User: What is the target here? These are the starting sequences.

Target: MEIELEVIQSMLVKFKSEGKWTLQAISQLSEEDITWSPNQESNSIANLVAHIRGCVHSRIETIFYDIADSRDRDKEFEYGLKMSIEEAYNMTKESFDIIIQYLEHLSFNPNLLLSQPFTNRPLLYSVK

Nanobody binder: EVQLVESGGGLVQAGGSLRLSCVASGIIYPYSLLAWYRQPPGNERDWVATIFGKETNYADSVKGRFTVSRDNAKNTLYLQMNSLEPEDTATYYCWDRYNDIWGQGTLVTVSS

In silico complex, binder last:
Amino acid sequence: MEIELEVIQSMLVKFKSEGKWTLQAISQLSEEDITWSPNQESNSIANLVAHIRGCVHSRIETIFYDIADSRDRDKEFEYGLKMSIEEAYNMTKESFDIIIQYLEHLSFNPNLLLSQPFTNRPLLYSVK
Amino acid sequence: EVQLVESGGGLVQAGGSLRLSCVASGIIYPYSLLAWYRQPPGNERDWVATIFGKETNYADSVKGRFTVSRDNAKNTLYLQMNSLEPEDTATYYCWDRYNDIWGQGTLVTVSS
């Protein structure tokens, strides 16, 4: 395996595990926990979740996939930003899923279609 | 519920050109890898070209002659085929990796 593929595979392992643990942690929080910050200069969990999602939008969706820029960066840092547990979970999951899918596509070998795993599909597909 | 429909195949003389289209009936996930494969008569399905974001990749046998492109607004994948050779004769299929769906195929026949 070339060095580039080894790096991508290491990143995939890391992002999948960190994504799983982060989502589990969010599931244990209340809305009050998610929106809380110690002062107006500190980020809440809601701010961090929104900021990560915005970065993924700018770095991957807009630059790589050429999706129109719809990011509102100022909203990401709004003091008192409200976010439900469901919103935080889904936004975080979306961020990790986009990163993971991007890395999986980068390492895909189309000549080995039947042997290459993809996150949400069977490993063994027959060619039609 | 996405369906893929290829078109643009036909009979062409060696050295000629064809442009294949693959139109999706629903929304293609914009992050999906899309590809062209071909199946020559009596043979296995072979990879032709891949498009993923801004990145395109080609099988060695078609490099410099074929160009893959996509138009996300029209949910359409294209394959421009130039300098066609008899060995390019095959049924051409488009594939959406995210949904793991194939089109029905369009036949390209290159006569010498």

Expert: It is a DinB-like domain-containing protein from Paenibacillus, possibly just one domain of it. Every structure and outcome discussed here is computed, and none is measured. Numbering runs sequentially along each chain and follows no antibody scheme.

User: Where does the nanobody sit?

Expert: On a mostly helical surface. One stretch of the target runs from Glu61 to Ile67, and another includes Gln101, His105, Phe108, Pro110 and Leu113. The binder's CDR1 and CDR2 reach both stretches, while CDR3 and several framework aromatics gather around the second. Each variant is compared with the incumbent, the best design so far.

User: What does F52W do in the binder's CDR2?

Expert: It ranks lower than the starting design. Phe52 nestles among the target's Phe64, Tyr65, Tyr102, His105 and Leu106, a largely aromatic patch suited to a ring. Tryptophan offers a larger ring system, but the variant has no reliable modelled placement, so the cause of the drop is unclear.

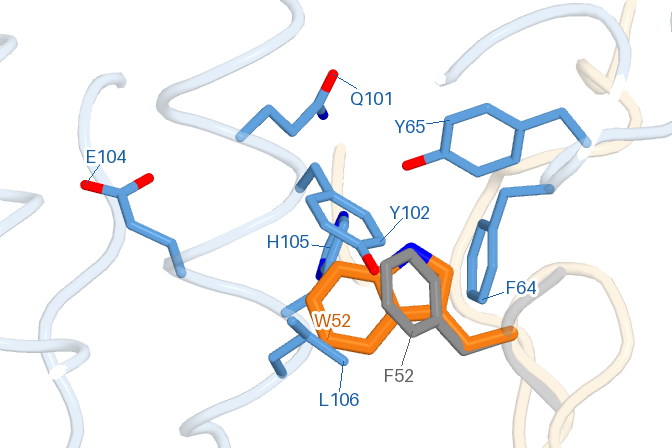
F52W is laid onto the earlier pose near target Phe64, Tyr65, Tyr102 and His105, with the old side chain gray, the new one orange and target residues blue. Dashes in these pictures mark polar contacts in a single prediction; some don't hold up in repeat predictions, and the text doesn't count them.

User: How about P30E, in CDR1?

Expert: Predicted binding is reduced. The binder's Pro30 only grazes target Tyr65, and the glutamate variant cannot be positioned with confidence. Proline restricts the backbone, so its value may lie in shaping the loop.

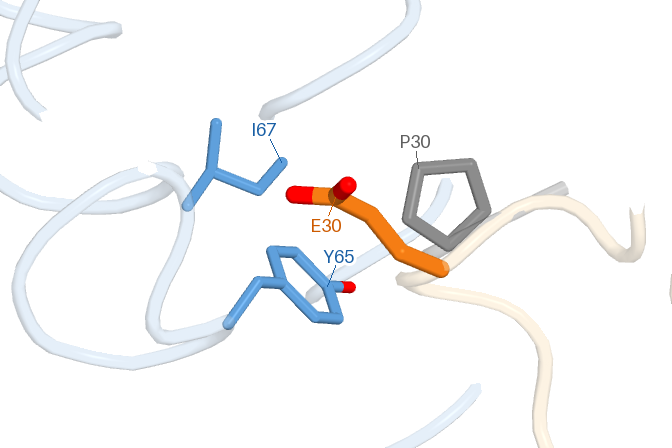
P30E is overlaid on the earlier pose beside target Tyr65 and Ile67.

User: And P30G at the same position?

Expert: This is also expected to be a weaker binder, and its placement is uncertain. Glycine adds neither charge nor bulk, which suggests that the shared problem is losing proline's rigidity or its light touch on Tyr65.

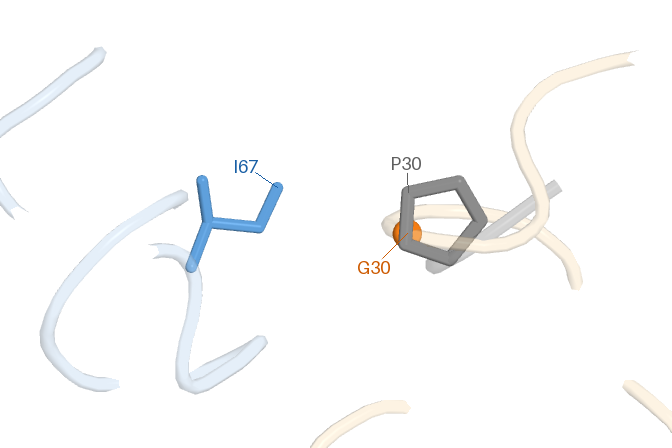
P30G is shown with target Ile67.

User: What happens with Y29L next door?

Expert: Predicted affinity is lower. The binder's Tyr29 lies against target Gln101 and hydrogen-bonds to it. Leucine's side chain cannot form that bond, a plausible cost, though the variant's own contacts are unresolved.

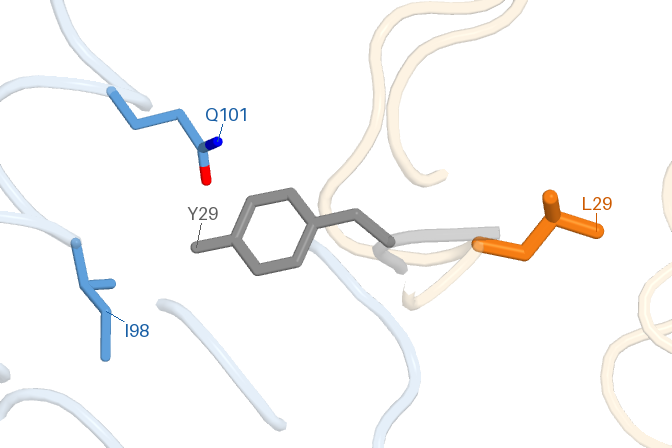
Y29L appears near target Ile98 and Gln101.

User: What about T50S, in CDR2?

Expert: The variant ranks lower. The binder's Thr50 just brushes target Pro110. Serine keeps the hydroxyl and drops the methyl, which may support local packing, but no dependable pose confirms this.

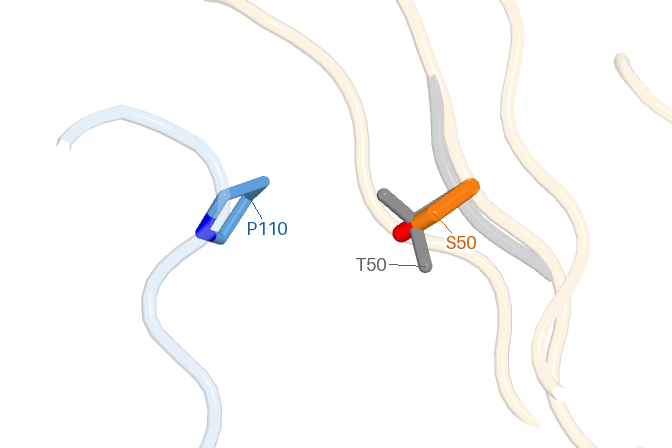
T50S is laid onto the earlier pose next to target Pro110.

User: How does Y31R fare, in CDR1?

Expert: Predicted binding is improved, and this variant becomes the incumbent. Tyr31 hydrogen-bonds to target Glu61 and rests against Glu61, Tyr65 and Ile67. With the binder in a shifted pose, Arg31 forms a salt bridge with Glu61, hydrogen-bonds to Gln101 and lies along Tyr65 and Ile98. The backbone hydrogen bond to target His105 persists. Arginine probably suits this spot because its charged tip complements the glutamate while its long stem covers nonpolar surface.

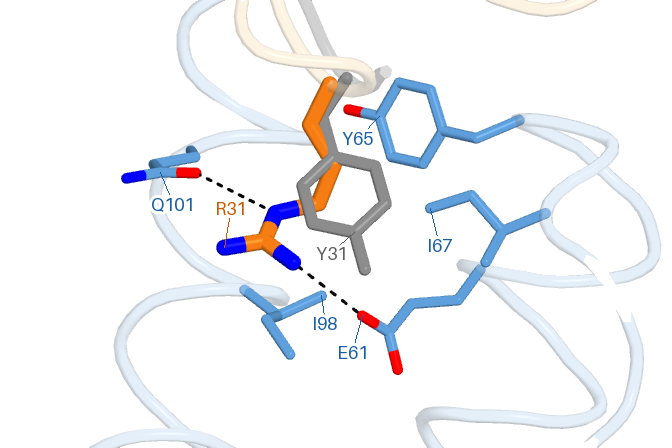
Y31R is shown among target Glu61, Tyr65, Ile67, Ile98 and Gln101.

User: With Y31R carried forward, what does L33I do?

Expert: It ranks far lower. The binder's Leu33, in CDR1, sits against target His105 and Phe108. Isoleucine is equally hydrophobic but branches closer to the backbone, so it may fit those rings poorly. The variant's arrangement is too uncertain to check.

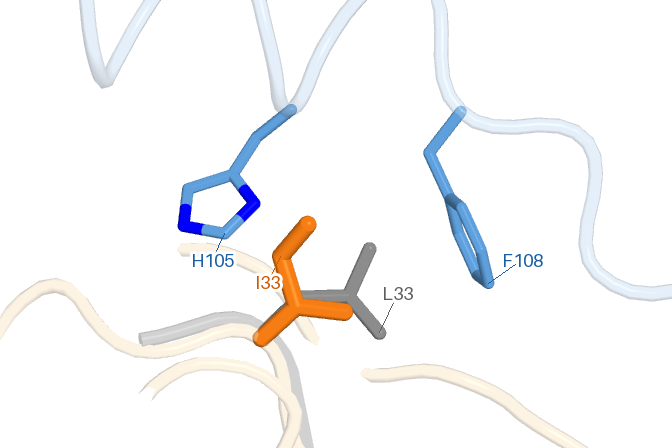
L33I is overlaid on the earlier pose by target His105 and Phe108.

User: And T50R?

Expert: Predicted affinity is much lower. A long, charged side chain replaces the small threonine at the edge of target Pro110. Crowding or an unpartnered charge could be responsible, but the model settles on no clear placement.

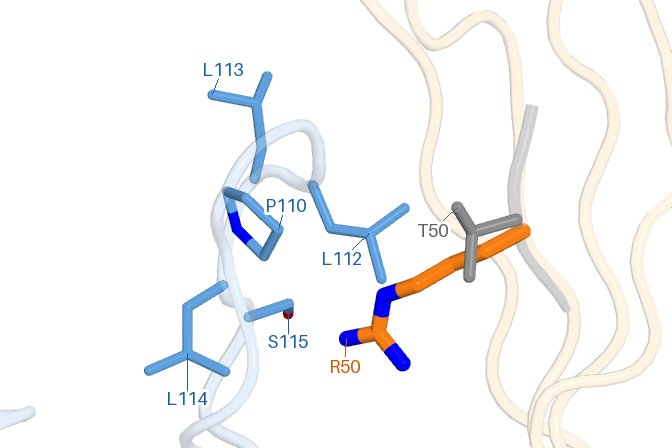
T50R appears near target Pro110, Leu113 and Leu114.

User: What comes of G53T, in CDR2?

Expert: This is expected to be a much weaker binder. Its Gly53 predecessor skims target Phe64 and Tyr65. Glycine permits close approach and backbone turns that a branched threonine resists, either of which might matter, although the new contacts cannot be trusted.

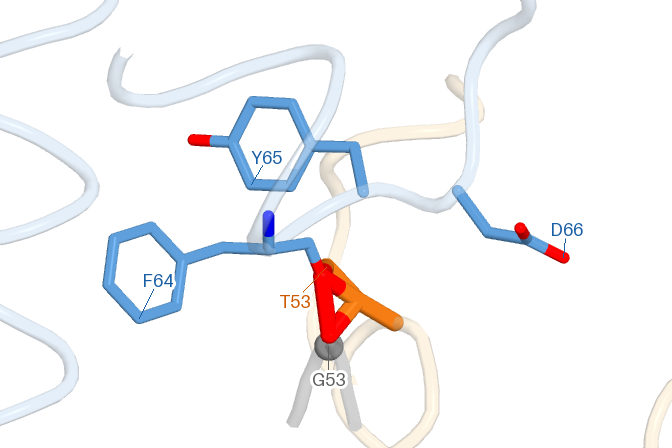
G53T is shown beside target Phe64, Tyr65 and Asp66.

User: What about T50G?

Expert: Predicted binding is sharply reduced, again without a credible pose. Serine, arginine and glycine all fall short of threonine here. Since its contact with target Pro110 is so light, threonine may mainly support the binder's own structure, as beta-branched residues often do in strands.

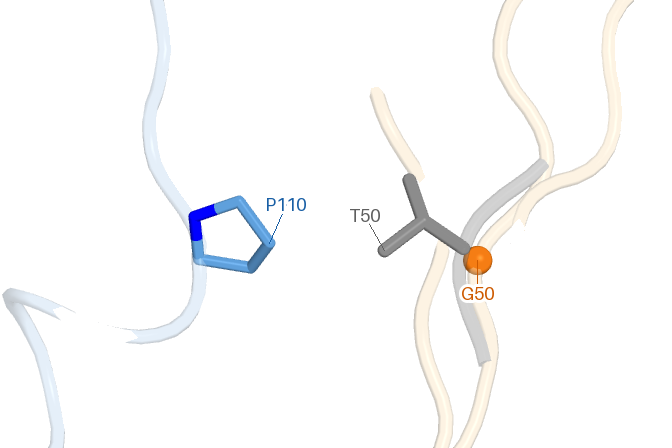
T50G is laid onto the earlier pose near target Pro110.

User: How does S32N do, in CDR1?

Expert: It ranks far lower. The binder's Ser32 makes only glancing contact with target His105, and where the asparagine would sit is uncertain. A larger side chain might disturb the neighboring Arg31, but these contacts do not explain the drop.

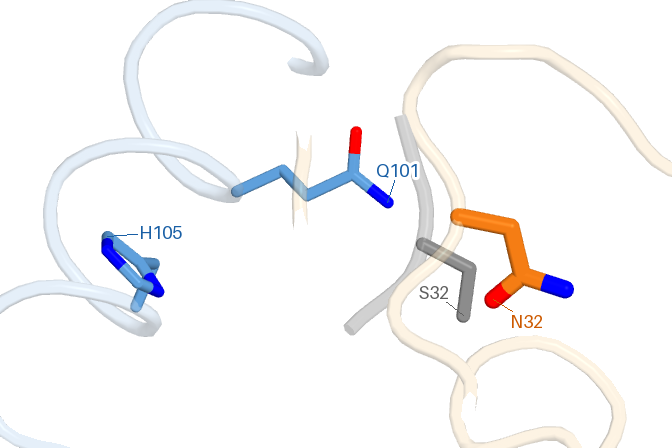
S32N is shown with target Gln101 and His105.

User: What does F52W do now that Arg31 is present?

Expert: Predicted affinity is higher, making Y31R+F52W the incumbent. In the Y31R design, Phe52 touches target Phe64, His105 and Leu106, but no longer Tyr65 or Tyr102. Trp52 keeps those contacts, reaches Tyr65 and Tyr102, and hydrogen-bonds to Tyr65. The same substitution ranks lower in the starting design, so the pose shift accompanying Arg31 plausibly creates a setting that suits the larger ring.

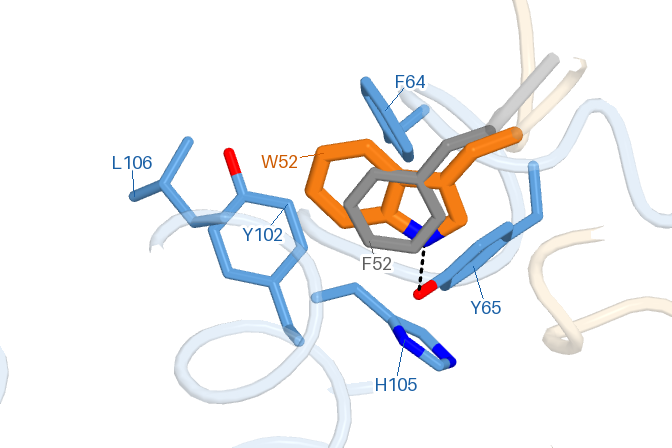
F52W sits among target Phe64, Tyr65, Tyr102, His105 and Leu106.

User: What about R97H, in CDR3?

Expert: The expected result is a far weaker binder. The incumbent's Arg97 hydrogen-bonds to target His105 and the backbone of Glu104, and leans on His105 and Phe108. Histidine's short, rigid side chain may be unable to place its polar atoms usefully, though no reliable pose is available to show that.

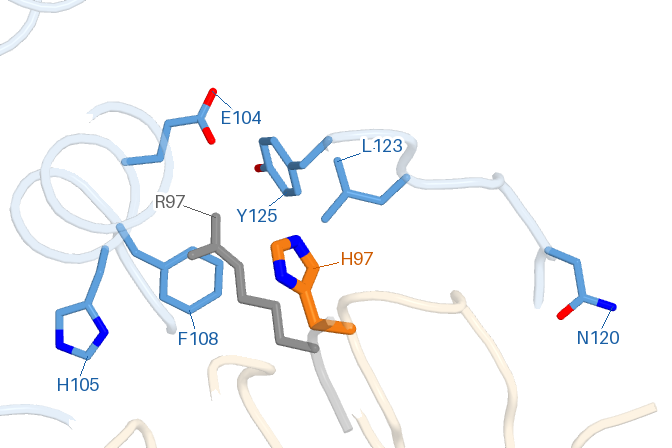
R97H appears near target Glu104, His105, Phe108 and Tyr125.

User: And S32N on the Y31R+F52W background?

Expert: Predicted binding is reduced. Where Ser32 grazes target His105, Asn32 hydrogen-bonds to Gln101. The pose shifts, and the binder's Arg31 gains packing against Gln101 but loses its salt bridge with Glu61. The new hydrogen bond apparently does not repay the lost charge pair.

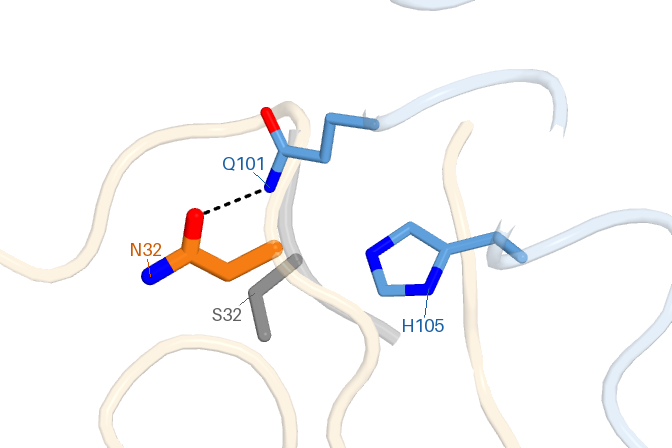
S32N is drawn beside target Gln101 and His105.

User: How does L33I fare on this background?

Expert: Once more it ranks far lower, with no trustworthy placement. Leu33 still rests on target His105 and Phe108, and the repeated result suggests that leucine's shape matters beyond its hydrophobicity.

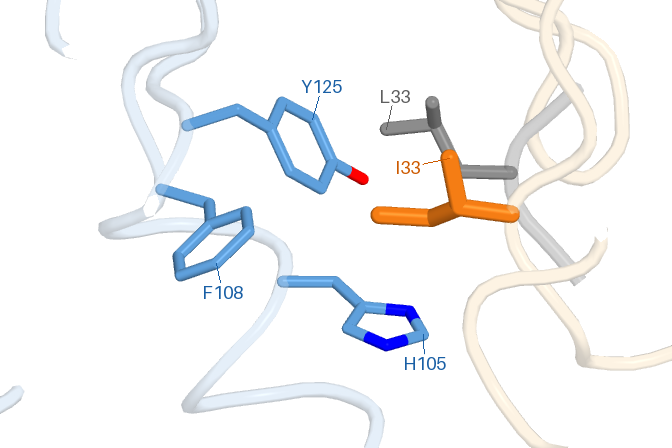
L33I is shown with target His105, Phe108 and Tyr125.

User: What does R97E do?

Expert: It ranks higher and becomes the incumbent. Like Arg97, the binder's Glu97 lies against target His105 and hydrogen-bonds to it. It gives up Phe108 and the Glu104 backbone, but adds a hydrogen bond to Tyr125. A carboxylate can accept hydrogen bonds from both histidine and tyrosine, so positive charge is evidently not required here.

The pose also shifts. The binder's Arg31 gains packing on Gln101 and its Tyr37 on Leu114, while Trp52 loses its contact with Phe64 and its hydrogen bond to Tyr65. The predicted gain may therefore reflect the whole rearrangement.

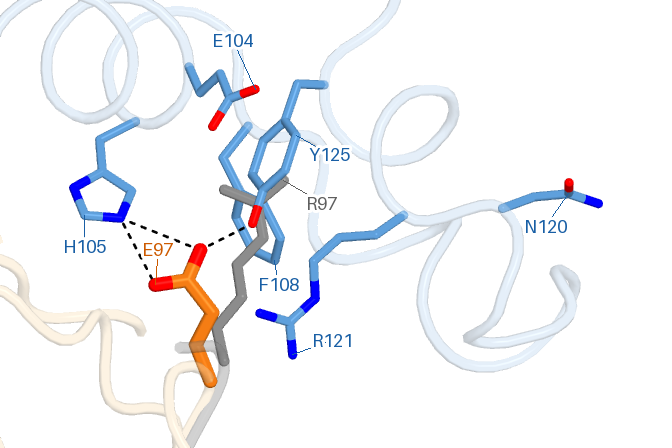
R97E is shown near target Glu104, His105, Phe108, Arg121 and Tyr125.

User: Which design is best overall?

Expert: Y31R+F52W+R97E, which ranks far higher than the start. Its predicted interface is moderately confident, and whether it really binds is unknown.

Final sequence: EVQLVESGGGLVQAGGSLRLSCVASGIIYPRSLLAWYRQPPGNERDWVATIWGKETNYADSVKGRFTVSRDNAKNTLYLQMNSLEPEDTATYYCWDEYNDIWGQGTLVTVSS

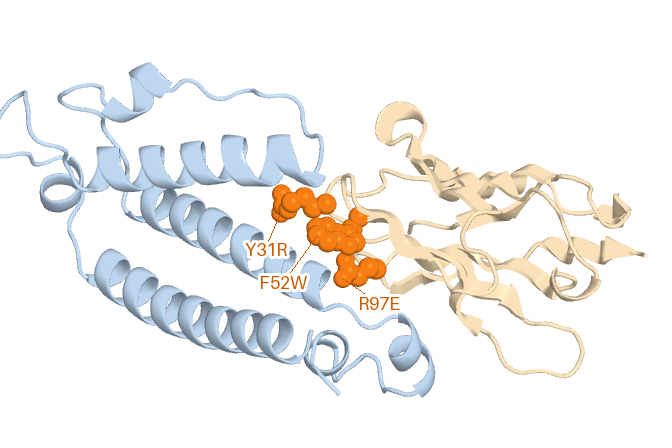
The whole final complex shows the target in pale blue and the binder in pale orange, with the substituted side chains as orange spheres.

User: So what does this target want from a binder?

Expert: The predictions favor arginine at binder position 31, pairing with target Glu61 and hydrogen-bonding to Gln101. With that in place, they favor tryptophan at 52 against Tyr65, Tyr102, His105 and Leu106. They also prefer glutamate at 97, facing His105 and Tyr125, and leucine at 33, against His105 and Phe108.

The binder's Tyr37, Trp47, Trp95 and Trp102 cover the nonpolar patch formed by target Phe108, Pro110, Leu113 and Leu114, while its Lys54 hydrogen-bonds to the target backbone at Ile63 and Phe64. These positions are never varied, so their best side chains remain open.

The predictions argue for keeping the binder's Tyr29, Pro30, Ser32, Thr50 and Gly53 over the replacements tried, even though most make little contact. They disfavor isoleucine at 33, histidine at 97, and a new hydrogen bond that comes at the cost of the salt bridge to target Glu61.